Researcher: The target is elongation factor Tu from Oceanospirillales, possibly a single domain of it: MKHPSGYTIEDVIETGKQRRAQFDFDKFQPDFMGLVFLNADRGWPITSGVRPAHQVTSDILTSGEQMFFENDILMPGESARAYIKLLAPEYYPKSLSVGKEINMNSGGRVIGKVTILELYNEILLVGS

The starting nanobody, numbered sequentially rather than by an antibody scheme, is: EVQLVESGGGLVQAGGSLRLSCVASGITFPLDWMAWYRQPPGNERDWVATIRGSSTKYADSVKGRFTVSRDNAKNTLYLQMNSLEPEDTATYYCWDFYYDIWGQGTLVTVSS

In silico complex, binder last:
């Protein structure tokens, strides 16, 4: 599988390895851990550092960085856990719960989904 | 919303130079892995150059003439194009790997 940027899948794997080796949970301060599923029809894998838009509510579509900690890449049709940090969570408080499934988007289309497994940022928690 | 906007295209004589800019807005994570593509009239979009971290790569047709660079303080990707040829005529697009988004393009016309 050739990446459209002139790089190979091996380059994507190497990027993922570097980001996992440099990952620091306390510095990153994720908002939640999610199970990320990449649609099978996505033509290219993703890796740590990707920033798809997350459909947090029906009205809020916001960028979030995904950091995979069990794998170097996520292939189309597969799932893996990631720590996720959203852009500006203070603007959509009380919007997430463990078990909620949200779409992730890129280039104006849905490319997969994220299921909330553990929620760390209390501002985002629905009802308490 | 994250957006990329190219500028700097125009009409230039063969042998001339242009500098294209691609400005990112709506981002919170630093730009890193980005590329330039071009689409000649009536043709498919072709890869031109990539920057990833401090590493750069170029298509054979532009090596030695084009230079890609990035200024993260300005959230901007650049393409310096020197020794332009009529075959460089195309709409030039920038692309970000991590956001997986494209700009709208800027037209470069190189006249003989």
């Amino acid at each position: 599988m050739k990446h459209p940027s002139g790089y190979t899948i091996e380059d994507v794997i190497e990027t993922g390895k570097q980001r996992r080796a440099q990952f620091d949970f306390d510095k990153f301060q994720p908002d939640f851990m999610g199970l990320v599923f990449l649609n099978a029809d996505r033509g290219w894998p993703i890796t740590s550092g990707v920033r798809p838009a997350h459909q947090v509510t029906s009205d809020i579509l916001t960028s979030g960085e995904q950091m995979f900690f069990e794998n170097d890449i996520l292939m189309p049709g597969e799932s893996a856990r990631a720590y996720i940090k959203l852009l500006a969570p203070e603007y959509y408080p009380k919007s997430l719960s463990v078990g909620k499934e949200i779409n992730m988007n890129s280039g104006g289309r849905v490319i997969g989904k994220v299921t909330i497994l553990e929620l760390y940022n209390e501002i985002l928690l629905v009802g308490s | 919303e994250v957006q990329l906007v190219e500028s700097g295209g125009g009409l230039v004589q063969a042998g001339g130079s242009l500098r294209l800019s691609c400005v990112a807005s709506g981002i919170t994570f630093p730009l890193d892995w980005m590329a330039w593509y071009r689409q000649p009239p009536g043709n498919e979009r072709d890869w031109v150059a990539t920057i990833r971290g401090s590493s750069t790569k170029y298509a054979d047709s532009v090596k030695g003439r084009f230079t890609v660079s990035r200024d993260n303080a300005k959230n901007t990707l650049y393409l310096q194009m020197n020794s332009l040829e009529p075959e460089d005529t195309a709409t030039y697009y920038c692309w970000d790997f991590y956001y997986d988004i494209w700009g709208q393009g800027t037209l470069v016309t190189v006249s003989s």

What is the site like?

Modeller: It takes in the target's loop from Lys2 to Thr8, helical residues Asp11, Val12, Thr15 and Arg19, a loop stretch from Arg42 to Arg51, and a few others such as Leu87 and Ser106. All structures and binding effects here are computed, and none has been measured. The starting nanobody has no reliable pose on the target.

Researcher: The first mutant combines F29E in CDR1 with G53R in CDR2. What happens?

Modeller: Neither old residue has an assignable contact, and predicted affinity stays about level. The added charges leave the pose unsettled, so the starting design remains the current lead.

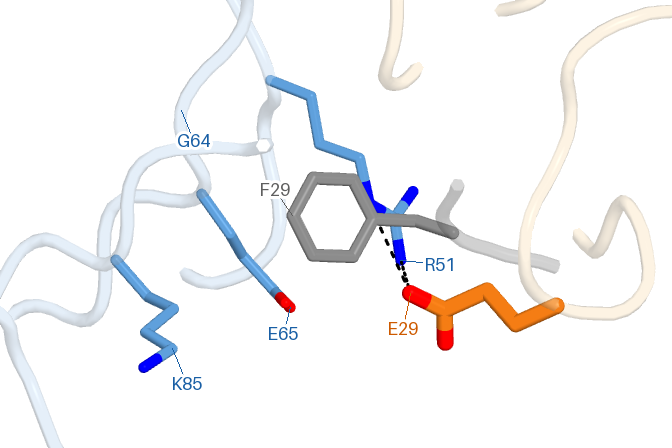
F29E near target Arg51, Gly64, Glu65 and Lys85, with the old side chain gray, the new one orange and target residues blue. Throughout, dashed lines are the polar contacts of just the one model drawn; a bond that most other predictions lack is treated as absent in the text.

Researcher: What about K57H, in CDR2?

Modeller: Lys57 has no known partner at this point. Computed binding goes down. Histidine is shorter and mostly uncharged, but without a pose no contact explains the drop.

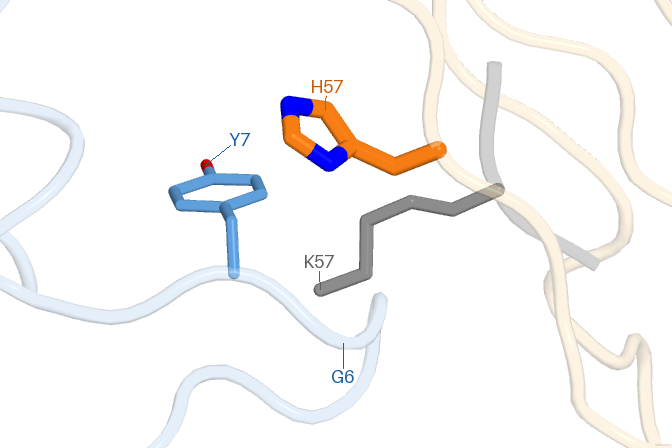
K57H with target Gly6 and Tyr7.

Researcher: And F29E by itself?

Modeller: Phe29 has no defined contact, and replacing it leaves predicted affinity much the same. The nanobody still finds no clear position.

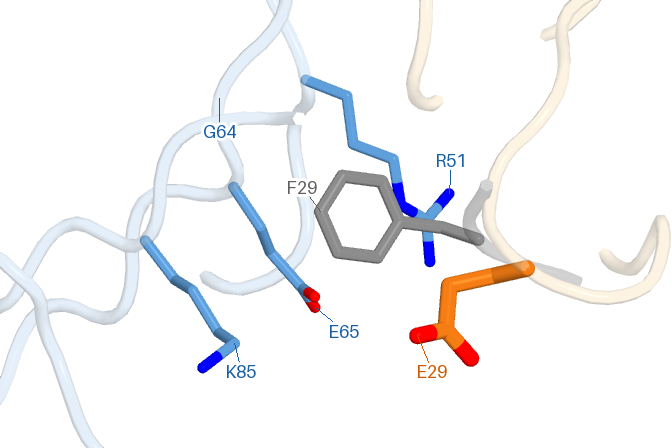
F29E with target Arg51, Gly64, Glu65 and Lys85.

Researcher: Next come S55W in CDR2 and D100N in CDR3.

Modeller: Neither Ser55 nor Asp100 can be placed against the target. Computed binding hardly moves. Adding a large ring while removing a negative charge doesn't resolve the docking.

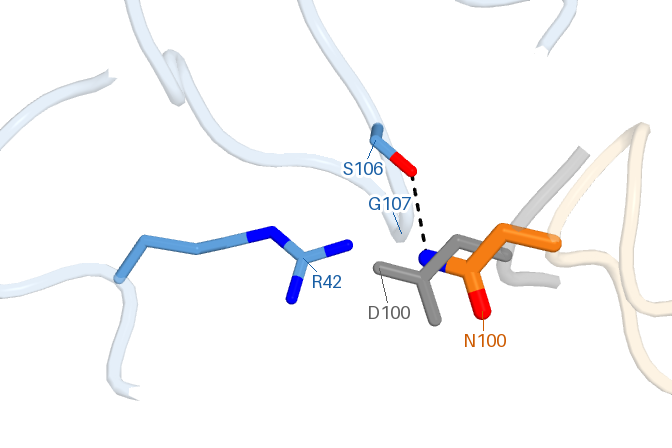
D100N with target Arg42, Ser106 and Gly107.

Researcher: How do T50Y and K57L fare together in CDR2?

Modeller: Again the old residues have no dependable contacts. Predicted affinity falls, and the pose remains uncertain. Both weaker mutants so far lack Lys57, which hints that it is useful, though T50Y could share the blame.

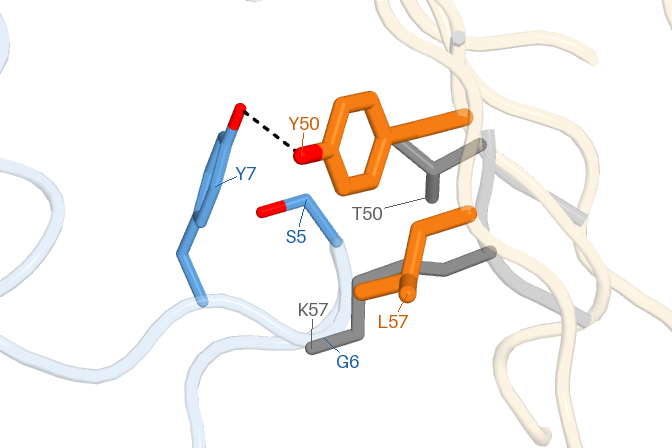
T50Y and K57L with target Ser5, Gly6 and Tyr7.

Researcher: F97Y with Y98F moves a hydroxyl between neighbours in CDR3. What does that do?

Modeller: Phe97 and Tyr98 start without assignable partners. Predicted affinity rises, and a credible pose appears. Tyr97 hydrogen-bonds to the backbone of target Pro45. Phe98 lies against target Arg19, Gly49 and Val50 and makes a backbone-to-backbone hydrogen bond with Arg51. Plausibly one position can use a polar tip while the other suits a plain ring, but the credit belongs to the pair. This becomes the current lead.

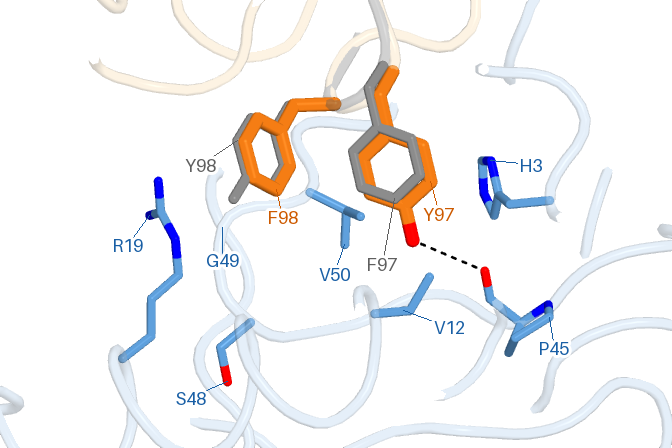
F97Y and Y98F with target Val12, Arg19, Pro45, Gly49 and Val50.

Researcher: On that background, what about T28D in CDR1?

Modeller: Thr28 rests on target Leu87. Predicted affinity is essentially unchanged. Aspartate keeps that contact, suggesting it isn't selective, while binder Trp47 and Thr50 lose their hydrogen bonds to the backbone of target Ser5. The swap isn't kept.

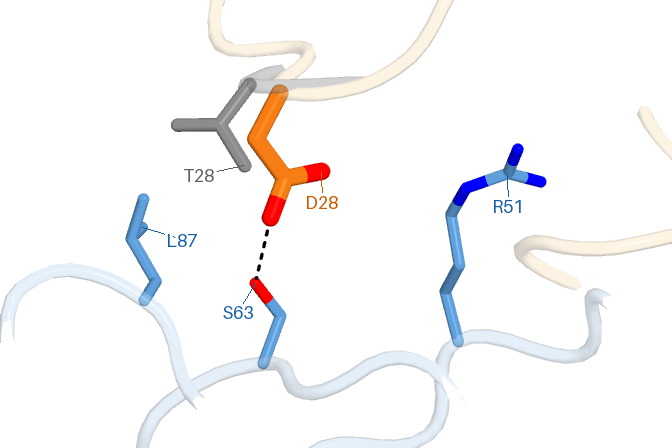
T28D with target Arg51, Ser63 and Leu87.

Researcher: And F98N with D100S?

Modeller: Phe98 has the contacts just described. Asp100 forms a salt bridge with target Arg42, and touches and hydrogen-bonds to Ser106. Computed binding goes down, and the pose becomes unreliable. Losing the ring, the charge or both could be responsible.

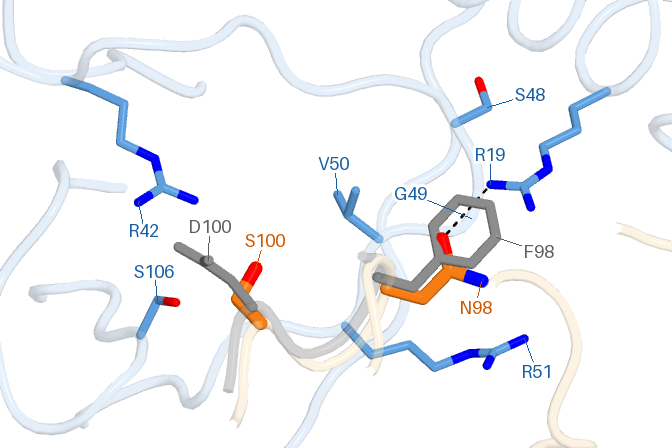
F98N and D100S with target Arg19, Arg42, Gly49, Val50, Arg51 and Ser106.

Researcher: What does W33Y do in CDR1?

Modeller: Trp33 sits against target Tyr7, Val12 and Thr15. There is little change in predicted affinity. Tyr33 keeps only Thr15, and binder Phe29 reaches target Gly64. The hydrogen bonds to the backbones of target Ser5 and Asp11 disappear. Tryptophan's full bulk seems dispensable, but the current lead stands.

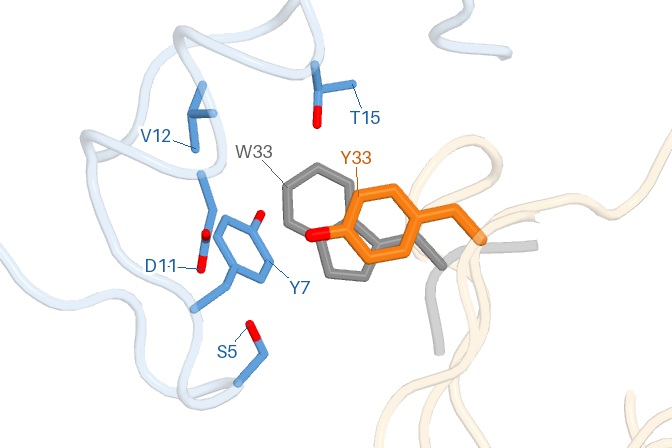
W33Y with target Tyr7, Asp11, Val12 and Thr15.

Researcher: Then T56S, in CDR2?

Modeller: Thr56 makes no lasting contact with the target. Computed binding holds steady. Serine makes none either, so the missing methyl probably matters little. Binder Arg52 gains a salt bridge with target Glu14, to no evident benefit, and the swap is set aside.

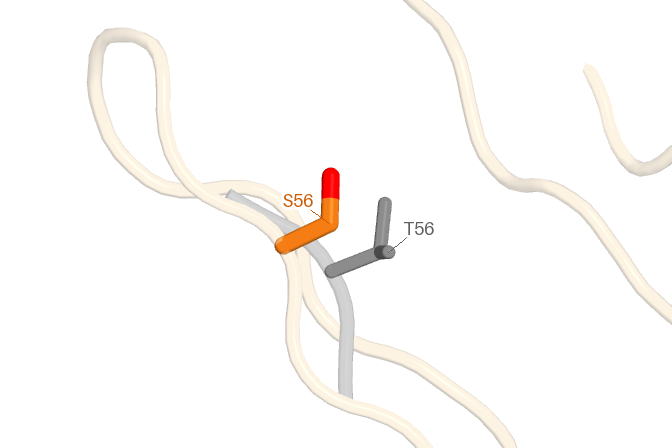
T56S, with no target residue near enough to draw.

Researcher: What about F98T?

Modeller: Phe98 covers target Arg19, Gly49 and Val50. With threonine, predicted affinity is lower and the pose is no longer trustworthy. A short, branched side chain probably can't span that surface.

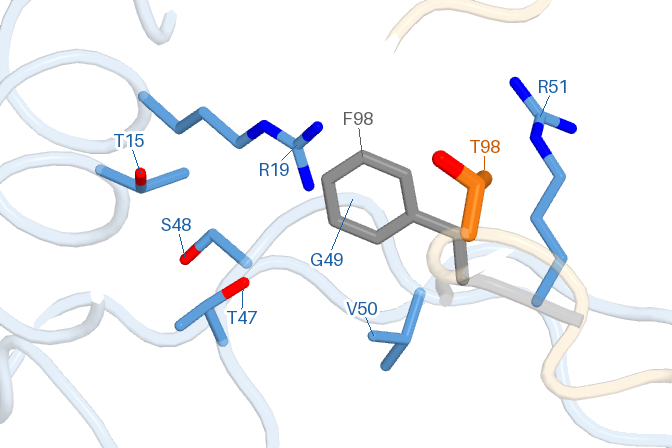
F98T with target Thr15, Arg19, Gly49, Val50 and Arg51.

Researcher: And F98R, with a longer side chain?

Modeller: It replaces the same ring on the same patch. Predicted affinity falls sharply, and no clear pose survives. Beyond the lost packing, a positive charge near target Arg19 and Arg51 is likely to be repelled.

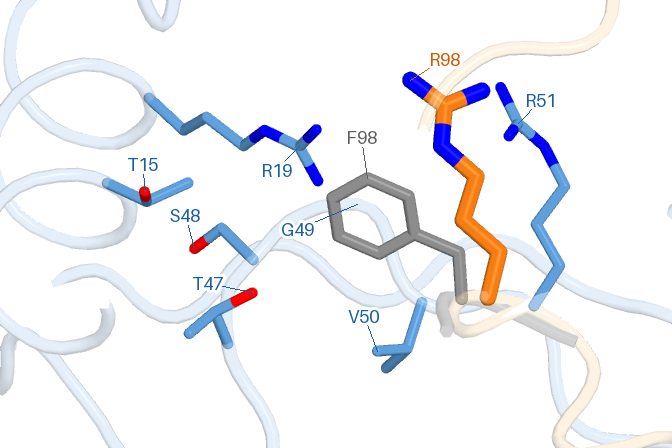
F98R with target Thr15, Arg19, Gly49, Val50 and Arg51.

Researcher: What about F98N with Asp100 left in place?

Modeller: This time only the ring on that patch is removed. Computed binding goes down and the docking turns uncertain, so F98N is harmful even without D100S. Small polar groups appear to be poor substitutes for a flat hydrophobic face.

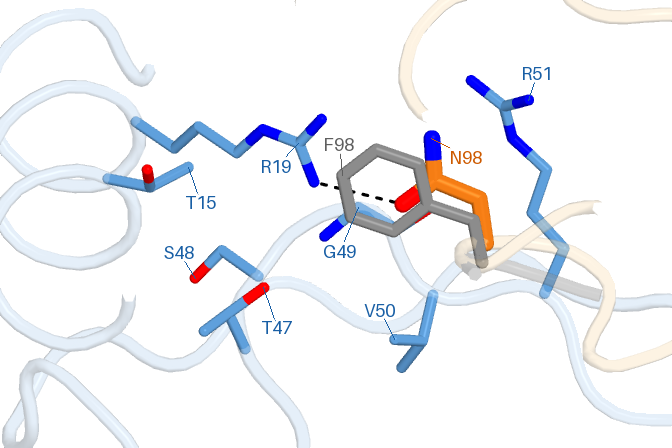
F98N with target Thr15, Arg19, Gly49, Val50 and Arg51.

Researcher: How does S55Y fare in CDR2?

Modeller: Ser55 has no steady partner. Predicted affinity comes out about the same. Tyr55 reaches target Tyr7, but target Asp11 loses its backbone hydrogen bond from binder Arg52 and its salt bridge with Lys57. Gain and loss may cancel, and the current lead stays.

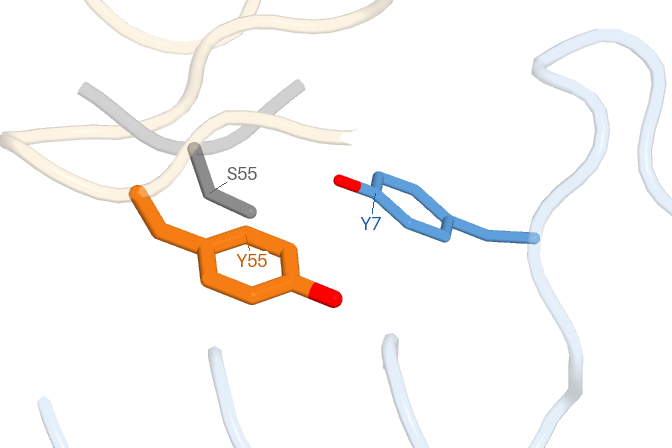
S55Y with target Tyr7.

Researcher: And R52I, in the same loop?

Modeller: Arg52 leans on target Asp11 and hydrogen-bonds to its backbone and to Thr15. Predicted affinity is higher with isoleucine, which keeps only the packing on Asp11. Binder Thr50 shifts its hydrogen bond from the backbone of target Ser5 to that of Gly6, and Phe29 meets target Gly64. Binder Trp47 loses its bond to Ser5, and Asp100 its packing on Ser106. A compact hydrophobic side chain may seat more easily against the helix than a flexible charged one, which is costly to strip of water. This is now the current lead.

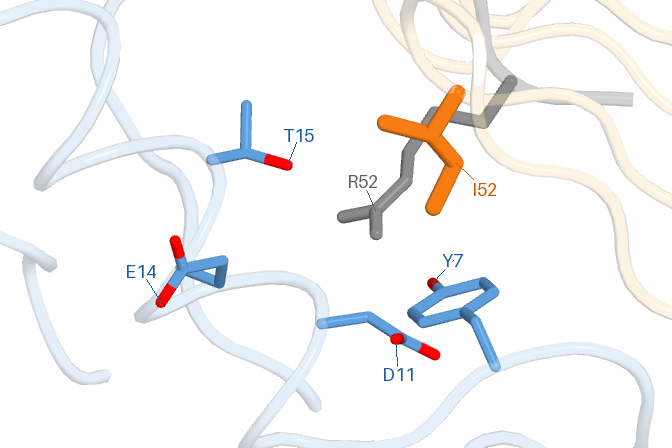
R52I with target Tyr7, Asp11, Glu14 and Thr15.

Researcher: What happens with F98M and D100Y?

Modeller: Phe98 now packs against target Arg51 as well as Arg19, Gly49 and Val50, and Asp100 hydrogen-bonds to Ser106. Computed binding goes down steeply, with no dependable pose. Flexible methionine may not stand in for a ring, and tyrosine may crowd the aspartate's place, but the two effects can't be separated.

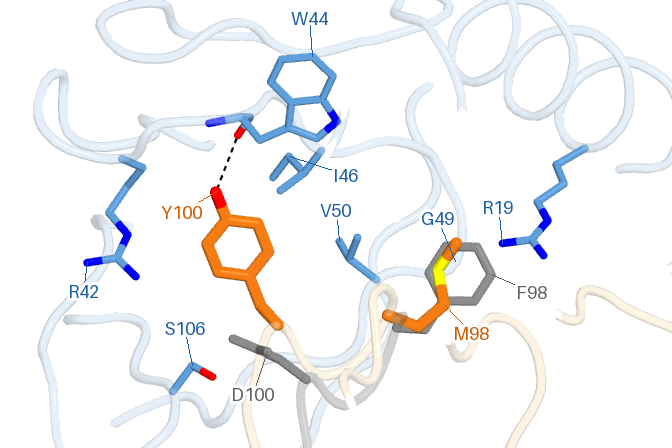
F98M and D100Y with target Arg19, Arg42, Gly49, Val50 and Ser106.

Researcher: And W33F?

Modeller: In the current lead, Trp33 touches target Tyr7, Asp11, Val12 and Thr15. Predicted affinity rises by a large margin, and the swap is kept. Phe33 touches only Tyr7, but binder Tyr97 gains target Val12 and Val50, and Phe98 gains Thr15. Binder Thr28 and Phe29 let go of target Leu87, Gly64 and Glu65. The smaller ring seems to make room for CDR3 to settle against the helix. Tyrosine is also smaller yet brought no gain, perhaps because of its hydroxyl or because Arg52 was still present.

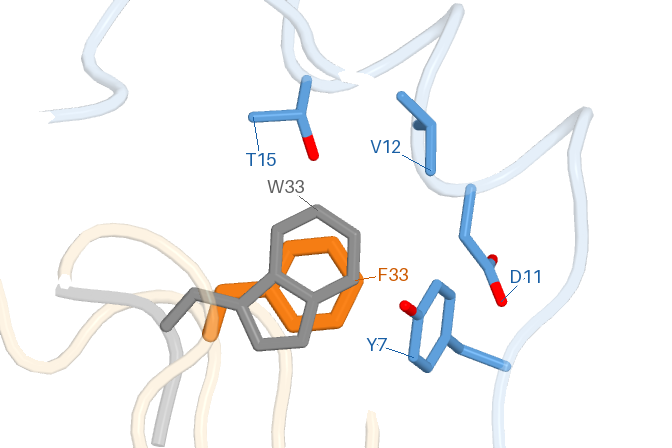
W33F with target Tyr7, Asp11, Val12 and Thr15.

Researcher: Which design is best overall?

Modeller: The one carrying W33F, R52I, F97Y and Y98F. Its predicted affinity is far higher than the start's, and its interface is modelled with confidence: EVQLVESGGGLVQAGGSLRLSCVASGITFPLDFMAWYRQPPGNERDWVATIIGSSTKYADSVKGRFTVSRDNAKNTLYLQMNSLEPEDTATYYCWDYFYDIWGQGTLVTVSS

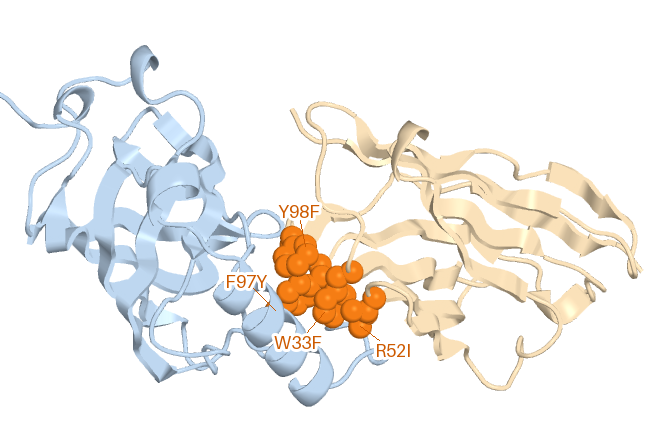
The final complex, with the target pale blue, the binder pale orange and side chains that differ from the start as orange spheres.

Researcher: So what does this target want from a binder?

Modeller: The predictions favor an aromatic core in CDR3. Binder Phe98 covers target Thr15, Arg19, Gly49 and Val50 and pairs its backbone with Arg51, which Tyr99 also contacts. Tyr97 packs on target Tyr7, Val12 and Val50 and bonds to the Pro45 backbone. Nearby, they favor moderate hydrophobic side chains: Phe33, joining Trp95 on target Tyr7, and Ile52 on Asp11.

Around that core, binder Asp32, Glu44, Lys57 and Asp100 form salt bridges with target Arg19, Lys2, Asp11 and Arg42, respectively. Binder Tyr37, Trp47 and Thr50 hold the loop at target Pro4 and Gly6. Most of these supporting contacts are untested individually.

The predictions argue against small polar residues at binder position 98, and especially arginine there. They also disfavor giving up Lys57 or keeping the bulkier Trp33 and Arg52. The swaps tried at positions 28, 29, 55 and 56 offer little.